Researcher: The target is a TIGR02444 family protein from Psychrosphaera, or possibly one domain of it: MNIITLSAFWQFSLTLYKNDLVQSTLLTWQNDVNANVNLVLLCAMLNQKKIALTQSQIMTLHKKVSDFSNQYTKPLRALRHRYKEDMDSIEGYPAIRQKLLDAELIFEQQEQSLLLAILTQLLAEQTEHMPPEFHDNLNLYQNGLTKTKSSAIDFNIGHMVKLTDLNQYLV

The starting design is a 78-residue minibinder: DLDLALALLLADQIFQARVLALRRDGVDDPDSPSGVEIFKHAAAEVLRARGEPTDYSLDEYAELFRRFRRAFLGEDDQ

The predicted pose of the binder on its target:
Amino acid sequence: MNIITLSAFWQFSLTLYKNDLVQSTLLTWQNDVNANVNLVLLCAMLNQKKIALTQSQIMTLHKKVSDFSNQYTKPLRALRHRYKEDMDSIEGYPAIRQKLLDAELIFEQQEQSLLLAILTQLLAEQTEHMPPEFHDNLNLYQNGLTKTKSSAIDFNIGHMVKLTDLNQYLV
Amino acid sequence: DLDLALALLLADQIFQARVLALRRDGVDDPDSPSGVEIFKHAAAEVLRARGEPTDYSLDEYAELFRRFRRAFLGEDDQ
Repeated sequence: MNIITLSAFWQFSLTLYKNDLVQSTLLTWQNDVNANVNLVLLCAMLNQKKIALTQSQIMTLHKKVSDFSNQYTKPLRALRHRYKEDMDSIEGYPAIRQKLLDAELIFEQQEQSLLLAILTQLLAEQTEHMPPEFHDNLNLYQNGLTKTKSSAIDFNIGHMVKLTDLNQYLV
Repeated sequence: DLDLALALLLADQIFQARVLALRRDGVDDPDSPSGVEIFKHAAAEVLRARGEPTDYSLDEYAELFRRFRRAFLGEDDQ
């Protein structure tokens, strides 16, 4: 059963991302803990819909989307940044820059499409009726990302805005 | 006239996604295109794909941007 369409997921993402505190939280978790922003947004959307995943399911999503992002999305973003550094020496810079930005945005949508495909498969493979105890998917992802036990990582997380704080911005 | 409104809705979706991506980078670059320039590029792409004129001035694109947002998003025209 397809519970979430790509269009709905993309629109939810754009709406939530307009909030400056959401943007800064997502950027911090992406850069400091290697969170995938699209997966954070999916976890938020699933919380809004009261659909709970297990930590194992969330980390499966993380691995799969991170492999795609590391291979395609991040290298393309890095290329766009590199291209900007040379803009004064490049005739036609604005046109190619827009193409690179558009391609990056398409890869972000592909990440969301990949996540939805895997989510559908994971939900179809659930054969047991679990009691309807809602587990906060943002909390589970946050915990899965931070289970590395270095003291420096623990200190940084203690100063970061929690992913679960994003629940405040859900309608 | 309805077809133009639908084209501008698509252009706004492209514009918002481009603005979000730029803000996600955390770059406040004084050489970056303004919001009107970003909208111009998005609108020109949609209009060109529909076979419509794209040779409006930047001021004309700015007015299209303001009129569209007022008409369809309920934003102030100030």

What is the site like?

Modeller: It is mostly helical, with one target stretch running from Trp10 to Gln23 and another from Arg80 to Gln109. The starting binder has no reliable pose on the target. All structures and outcomes here are computed predictions, with no binding measurements behind them.

Researcher: The first trial combines Q13L and R18L in binder helix 2 with H41D in helix 3. What happens?

Modeller: Together they are predicted to weaken binding. Neither version docks convincingly, so contacts cannot explain it.

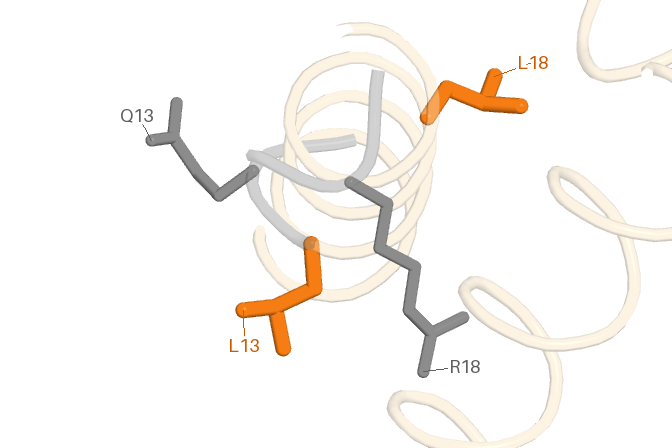
R18L and Q13L, with the old binder overlaid on the new pose, old side chains gray and new ones orange; target residues, blue elsewhere, are too distant to draw. Here and below, any dashes link polar atoms that lie close in one sampled model; the discussion ignores those that don't recur across predictions.

Researcher: What about L22Q, in helix 2?

Modeller: This mutation is also predicted to weaken binding. An amide replaces a hydrophobic side chain, but there is still no dependable interface to interpret.

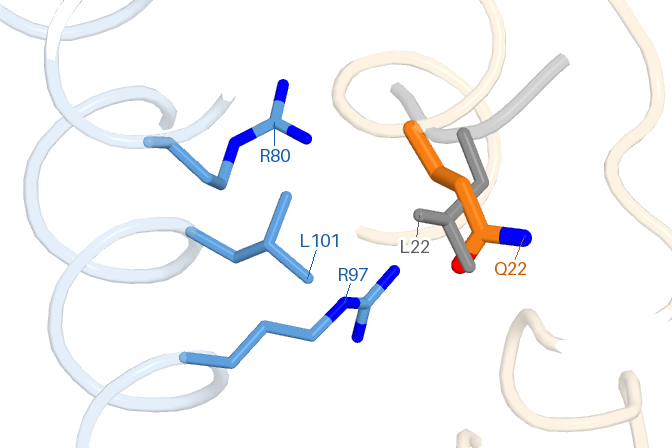
L22Q with target Arg80, Arg97 and Leu101.

Researcher: And R24Y in helix 2, with V27Q in the following loop?

Modeller: The pair is predicted to weaken binding, and the pose remains uncertain. The start is still the running best.

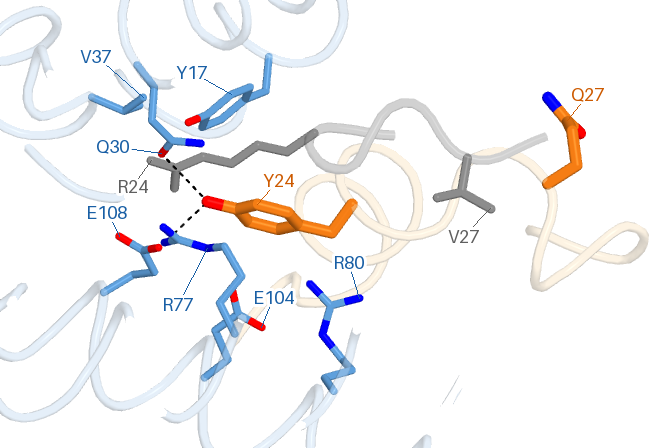
R24Y and V27Q with target residues including Tyr17, Arg80 and Glu104.

Researcher: What does H41V do?

Modeller: It is predicted to strengthen binding greatly, and becomes the running best. A defined pose appears, with binder Val41 against target Pro94 and Gln98. A compact nonpolar side chain probably fits beside the proline ring better than the larger, polar histidine.

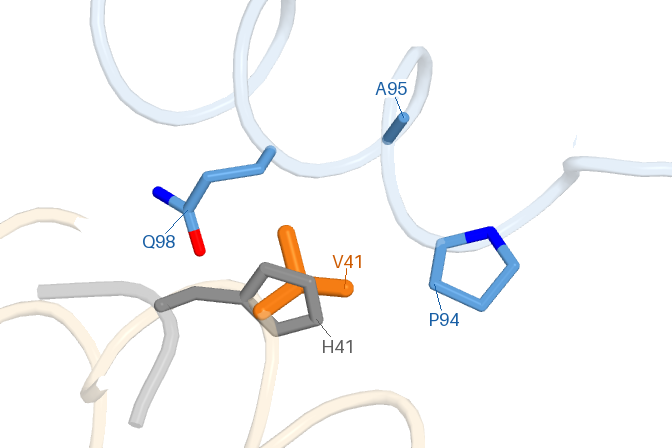
H41V with target Pro94, Ala95 and Gln98.

Researcher: Suppose we add V27L, V41M and, in helix 4, F72L.

Modeller: The set is predicted to weaken binding sharply. Binder Val27 grazes target Lys84 and Arg97, Val41 meets target Pro94 and Gln98, and Phe72 rests on target Lys18. The variant has no reliable pose, and no single mutation can be blamed.

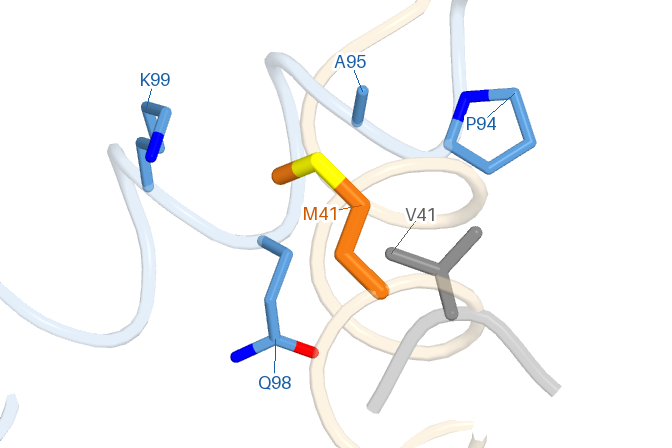
V41M, overlaid on the earlier pose, with target Pro94, Ala95, Gln98 and Lys99.

Researcher: How does Q13P fare?

Modeller: It is predicted to leave binding about the same, and is not kept. Binder Gln13 packs against target Trp10 and Leu14 and hydrogen-bonds to Gln11, whereas proline only brushes them. Binder Leu20 and Arg23 also lose hydrogen bonds, while the backbone of binder Phe72 gains one to target Lys18. Glutamine's contacts seem dispensable.

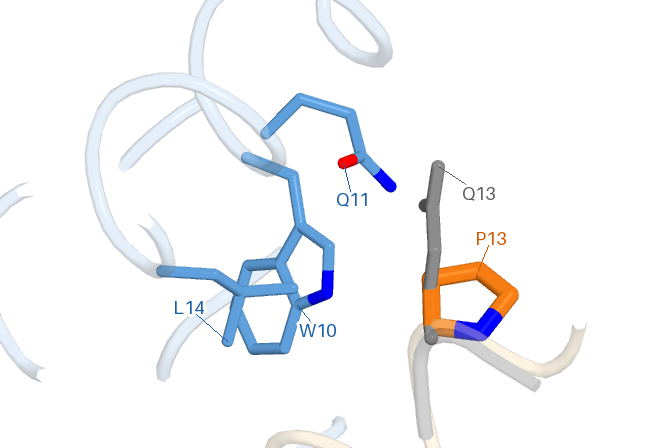
Q13P with target Trp10, Gln11 and Leu14.

Researcher: And L22Q together with E37Q, in helix 3?

Modeller: They are predicted to weaken binding greatly. Binder Leu22 only skims target Arg97, and binder Glu37 skims target Pro94. Such light contacts do not explain why the pose becomes uncertain.

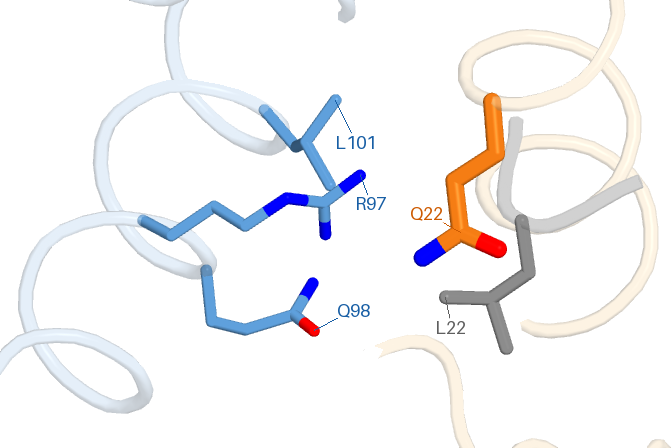
L22Q with target Arg97, Gln98 and Leu101.

Researcher: What about A17V, in helix 2?

Modeller: This is predicted to weaken binding severely. Binder Ala17 sits against target Leu105, and with valine no clear pose remains. The space may be too tight for a branched side chain, and valine also favors helices less.

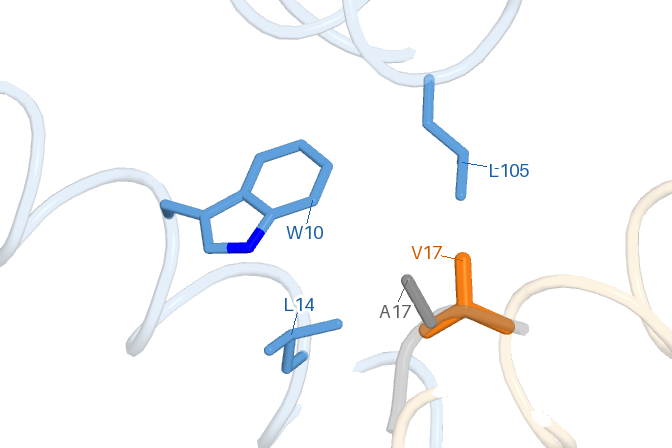
A17V, overlaid on the earlier pose, with target Trp10, Leu14 and Leu105.

Researcher: How about I14Y and R23L, both in helix 2?

Modeller: The combination is predicted to weaken binding considerably. Binder Ile14 lightly touches target Trp10, Leu105 and Gln109, while tyrosine packs on target Asp102 and Leu105 and hydrogen-bonds to the Asp102 backbone. Binder Arg23, however, forms a salt bridge with target Asp20 and hydrogen bonds to target Gln23 and the backbone of Tyr17 and Lys18. Leucine replaces none of these, a loss that may outweigh tyrosine's gains.

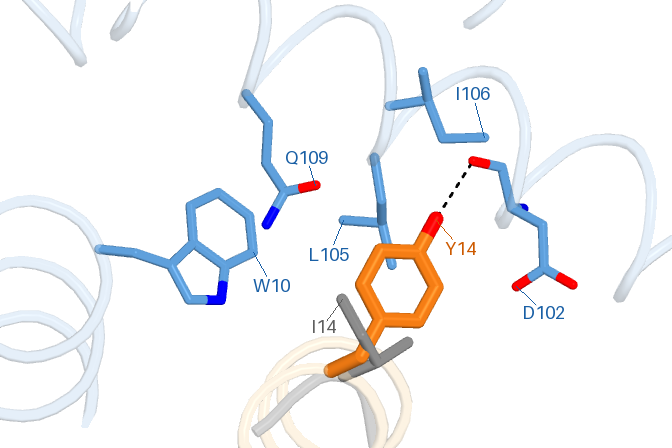
I14Y with target Trp10, Asp102, Leu105, Ile106 and Gln109.

Researcher: What comes of R18Y, L22W and F72E?

Modeller: They are predicted to weaken binding greatly, leaving no trustworthy pose. Binder Arg18 lies along target Gln98 and Leu101 and pairs with Asp102, a salt bridge tyrosine cannot make. Tryptophan adds bulk near target Arg97, and glutamate removes the ring resting on target Lys18. Any of these could contribute.

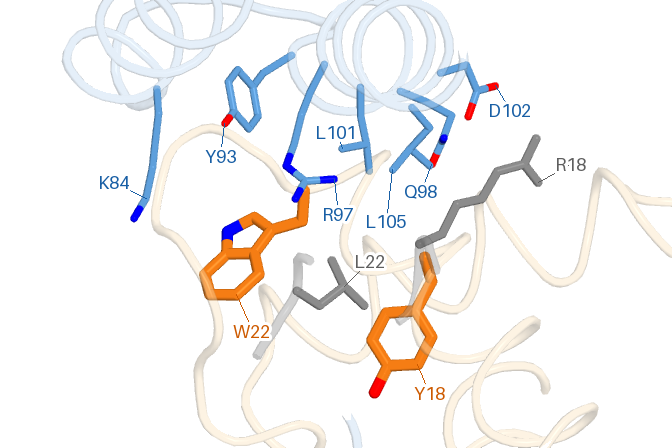
R18Y and L22W, overlaid on the earlier pose, with target residues including Arg97, Leu101 and Asp102.

Researcher: And S34Q, in helix 3?

Modeller: Alone, it is predicted to weaken binding sharply. Binder Ser34 has no consistent target contact, so the contacts do not explain the loss of a defined pose.

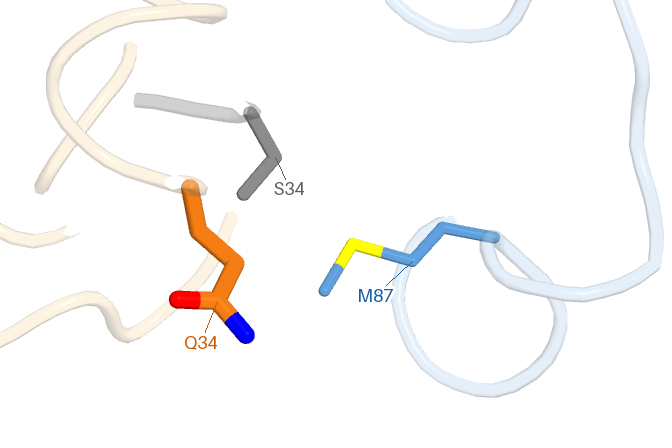
S34Q, overlaid on the earlier pose, with target Met87.

Researcher: What about Q13R, R18M and R23P?

Modeller: This trial is predicted to weaken binding greatly, and the docking becomes uncertain. It changes the side chain facing target Trp10 and removes the arginines that pair with target Asp102 and Asp20. Proline may also distort helix 2, though these effects cannot be separated.

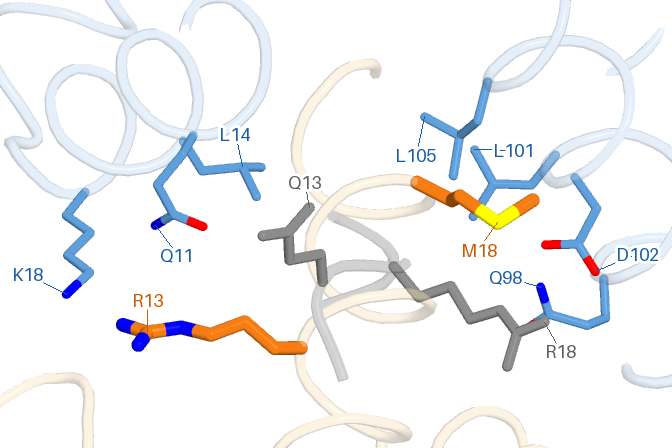
Q13R and R18M, overlaid on the earlier pose, with target residues including Gln11, Leu14 and Asp102.

Researcher: How does L20F, in helix 2, turn out?

Modeller: It is predicted to weaken binding substantially. Binder Leu20 nestles against target Leu14 and Tyr17, and its backbone hydrogen-bonds to target Gln23. Phenylalanine gives no reliable pose, perhaps because its rigid ring is too large for that spot.

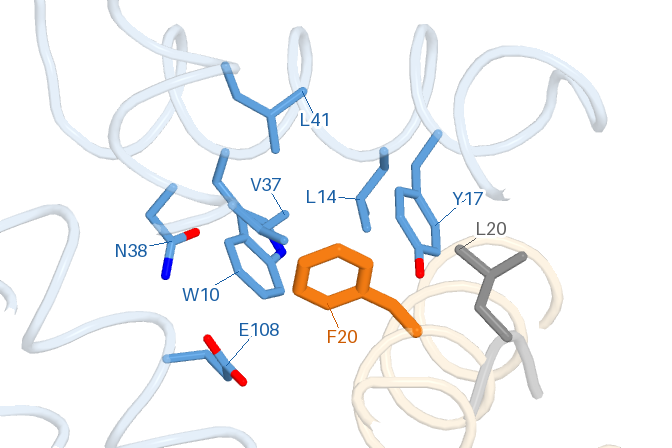
L20F with target residues including Trp10, Leu14 and Tyr17.

Researcher: And Q13L by itself?

Modeller: Leucine there is predicted to weaken binding greatly, with no settled pose. Losing the hydrogen bond to target Gln11 is not a sufficient reason, since proline loses it harmlessly. The cause is unclear.

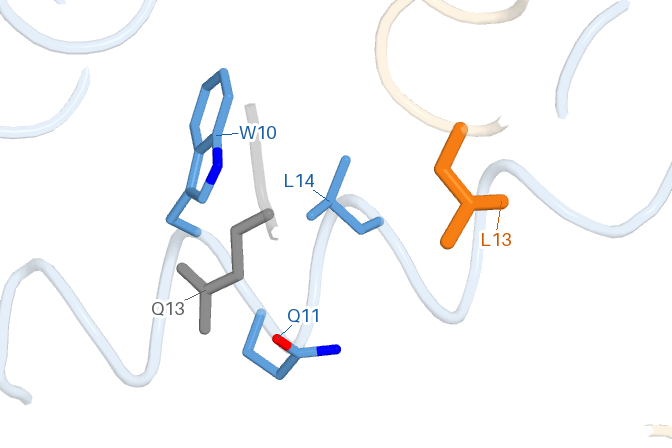
Q13L, overlaid on the earlier pose, with target Trp10, Gln11 and Leu14.

Researcher: What do I14V, L20A and V41Q do together?

Modeller: They are predicted to weaken binding by a wide margin. Binder Val14 makes no lasting contact, and Ala20 gives up the packing on target Leu14 and Tyr17, merely grazing Gln23. Binder Gln41 still meets target Pro94 and Gln98, and adds Ala95. Thinner packing along helix 2 is a plausible cause. The H41V design remains the running best.

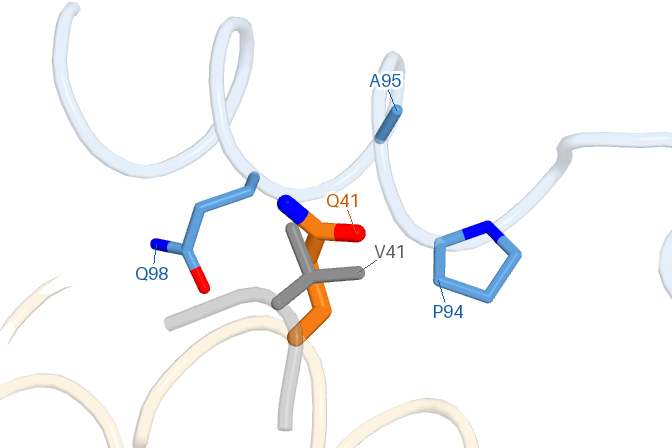
V41Q with target Pro94, Ala95 and Gln98.

Researcher: What about Q13P with V27L?

Modeller: The pair is predicted to strengthen binding and becomes the running best. Where valine only grazed, binder Leu27 packs against target Lys84, Met87 and Arg97, and binder Asp25 now leans on Lys84 too. Binder Pro13 trades glutamine's contacts for a backbone hydrogen bond to target Trp10, while binder Leu20 and Arg23 lose hydrogen bonds. Since Q13P alone is neutral, leucine's longer reach probably supplies the gain, although the two may cooperate.

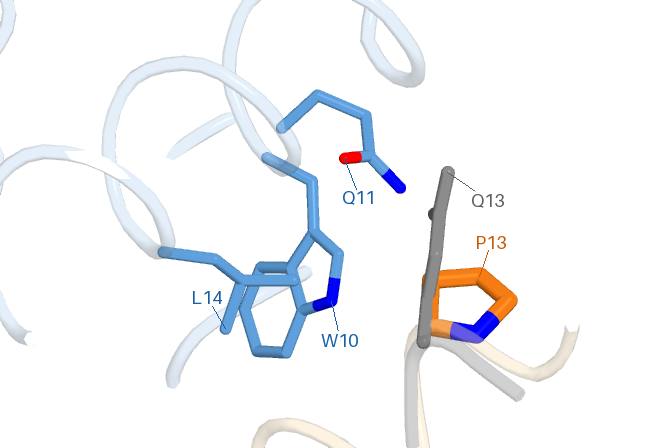
Q13P with target Trp10, Gln11 and Leu14.

Researcher: And adding I14M, L22Q and S34Q?

Modeller: These are predicted to strengthen binding further, and all are carried forward. Binder residue 14 shifts its packing from target Trp10 to Leu105, which flexible methionine may reach more easily. Binder Gln22 skims target Arg97 as leucine did, Gln34 lightly touches target Met87, Asp88 and Tyr93, and binder Ile38 loses its packing on Tyr93. No mutation can take sole credit. L22Q and S34Q are each unfavorable alone in earlier designs, so context appears to matter.

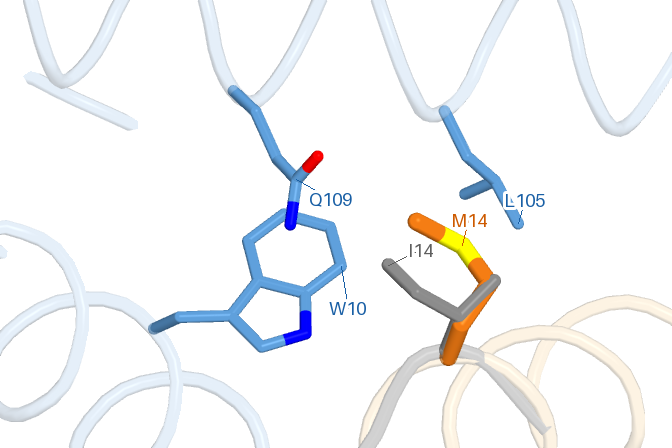
I14M with target Trp10, Leu105 and Gln109.

Researcher: Which design is best overall?

Modeller: The one carrying Q13P, I14M, L22Q, V27L, S34Q and H41V. Its modelled interface is confident, and it is predicted to bind far more strongly than the start: DLDLALALLLADPMFQARVLAQRRDGLDDPDSPQGVEIFKVAAAEVLRARGEPTDYSLDEYAELFRRFRRAFLGEDDQ

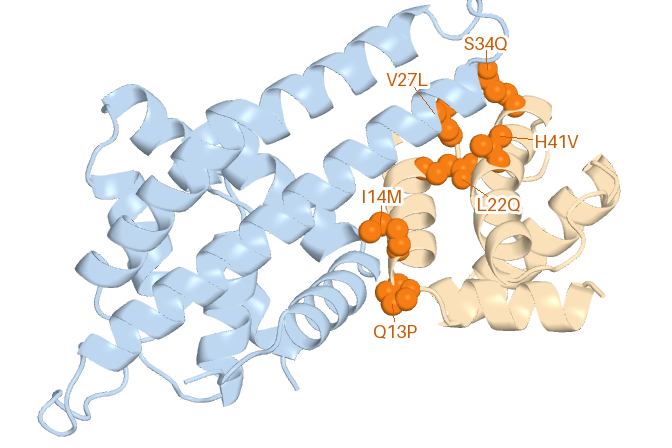
The final complex, with the target pale blue, the binder pale orange and side chains that differ from the start as orange spheres.

Researcher: So what does this target want from a binder?

Modeller: The predictions favor a helix with closely fitted nonpolar side chains. Binder Met14, Ala17, Leu20 and Ala21 cover target Trp10, Leu14, Tyr17, Leu101 and Leu105, with a small residue preferred at 17 and a medium aliphatic one at 20. Complementary charges accompany them: binder Arg18 pairs with target Asp102, binder Arg23 with target Asp20, and binder Asp25 with target Arg80 and Arg97.

Beyond that helix, they favor a compact hydrophobic residue at binder position 41, against target Gln98, and a leucine at 27, reaching target Lys84, Met87 and Arg97. Binder Glu37 and Ile38 cover target Pro94, while binder Phe72 and Leu73 rest on target Lys18.

They argue against valine at binder position 17, phenylalanine at 20, leucine at 13 and histidine at 41. Removing binder Arg18 or Arg23 also looks risky, though that is only seen alongside other mutations. Binder Glu45 remains near the like-charged target Asp102, a possible repulsion that no trial addresses.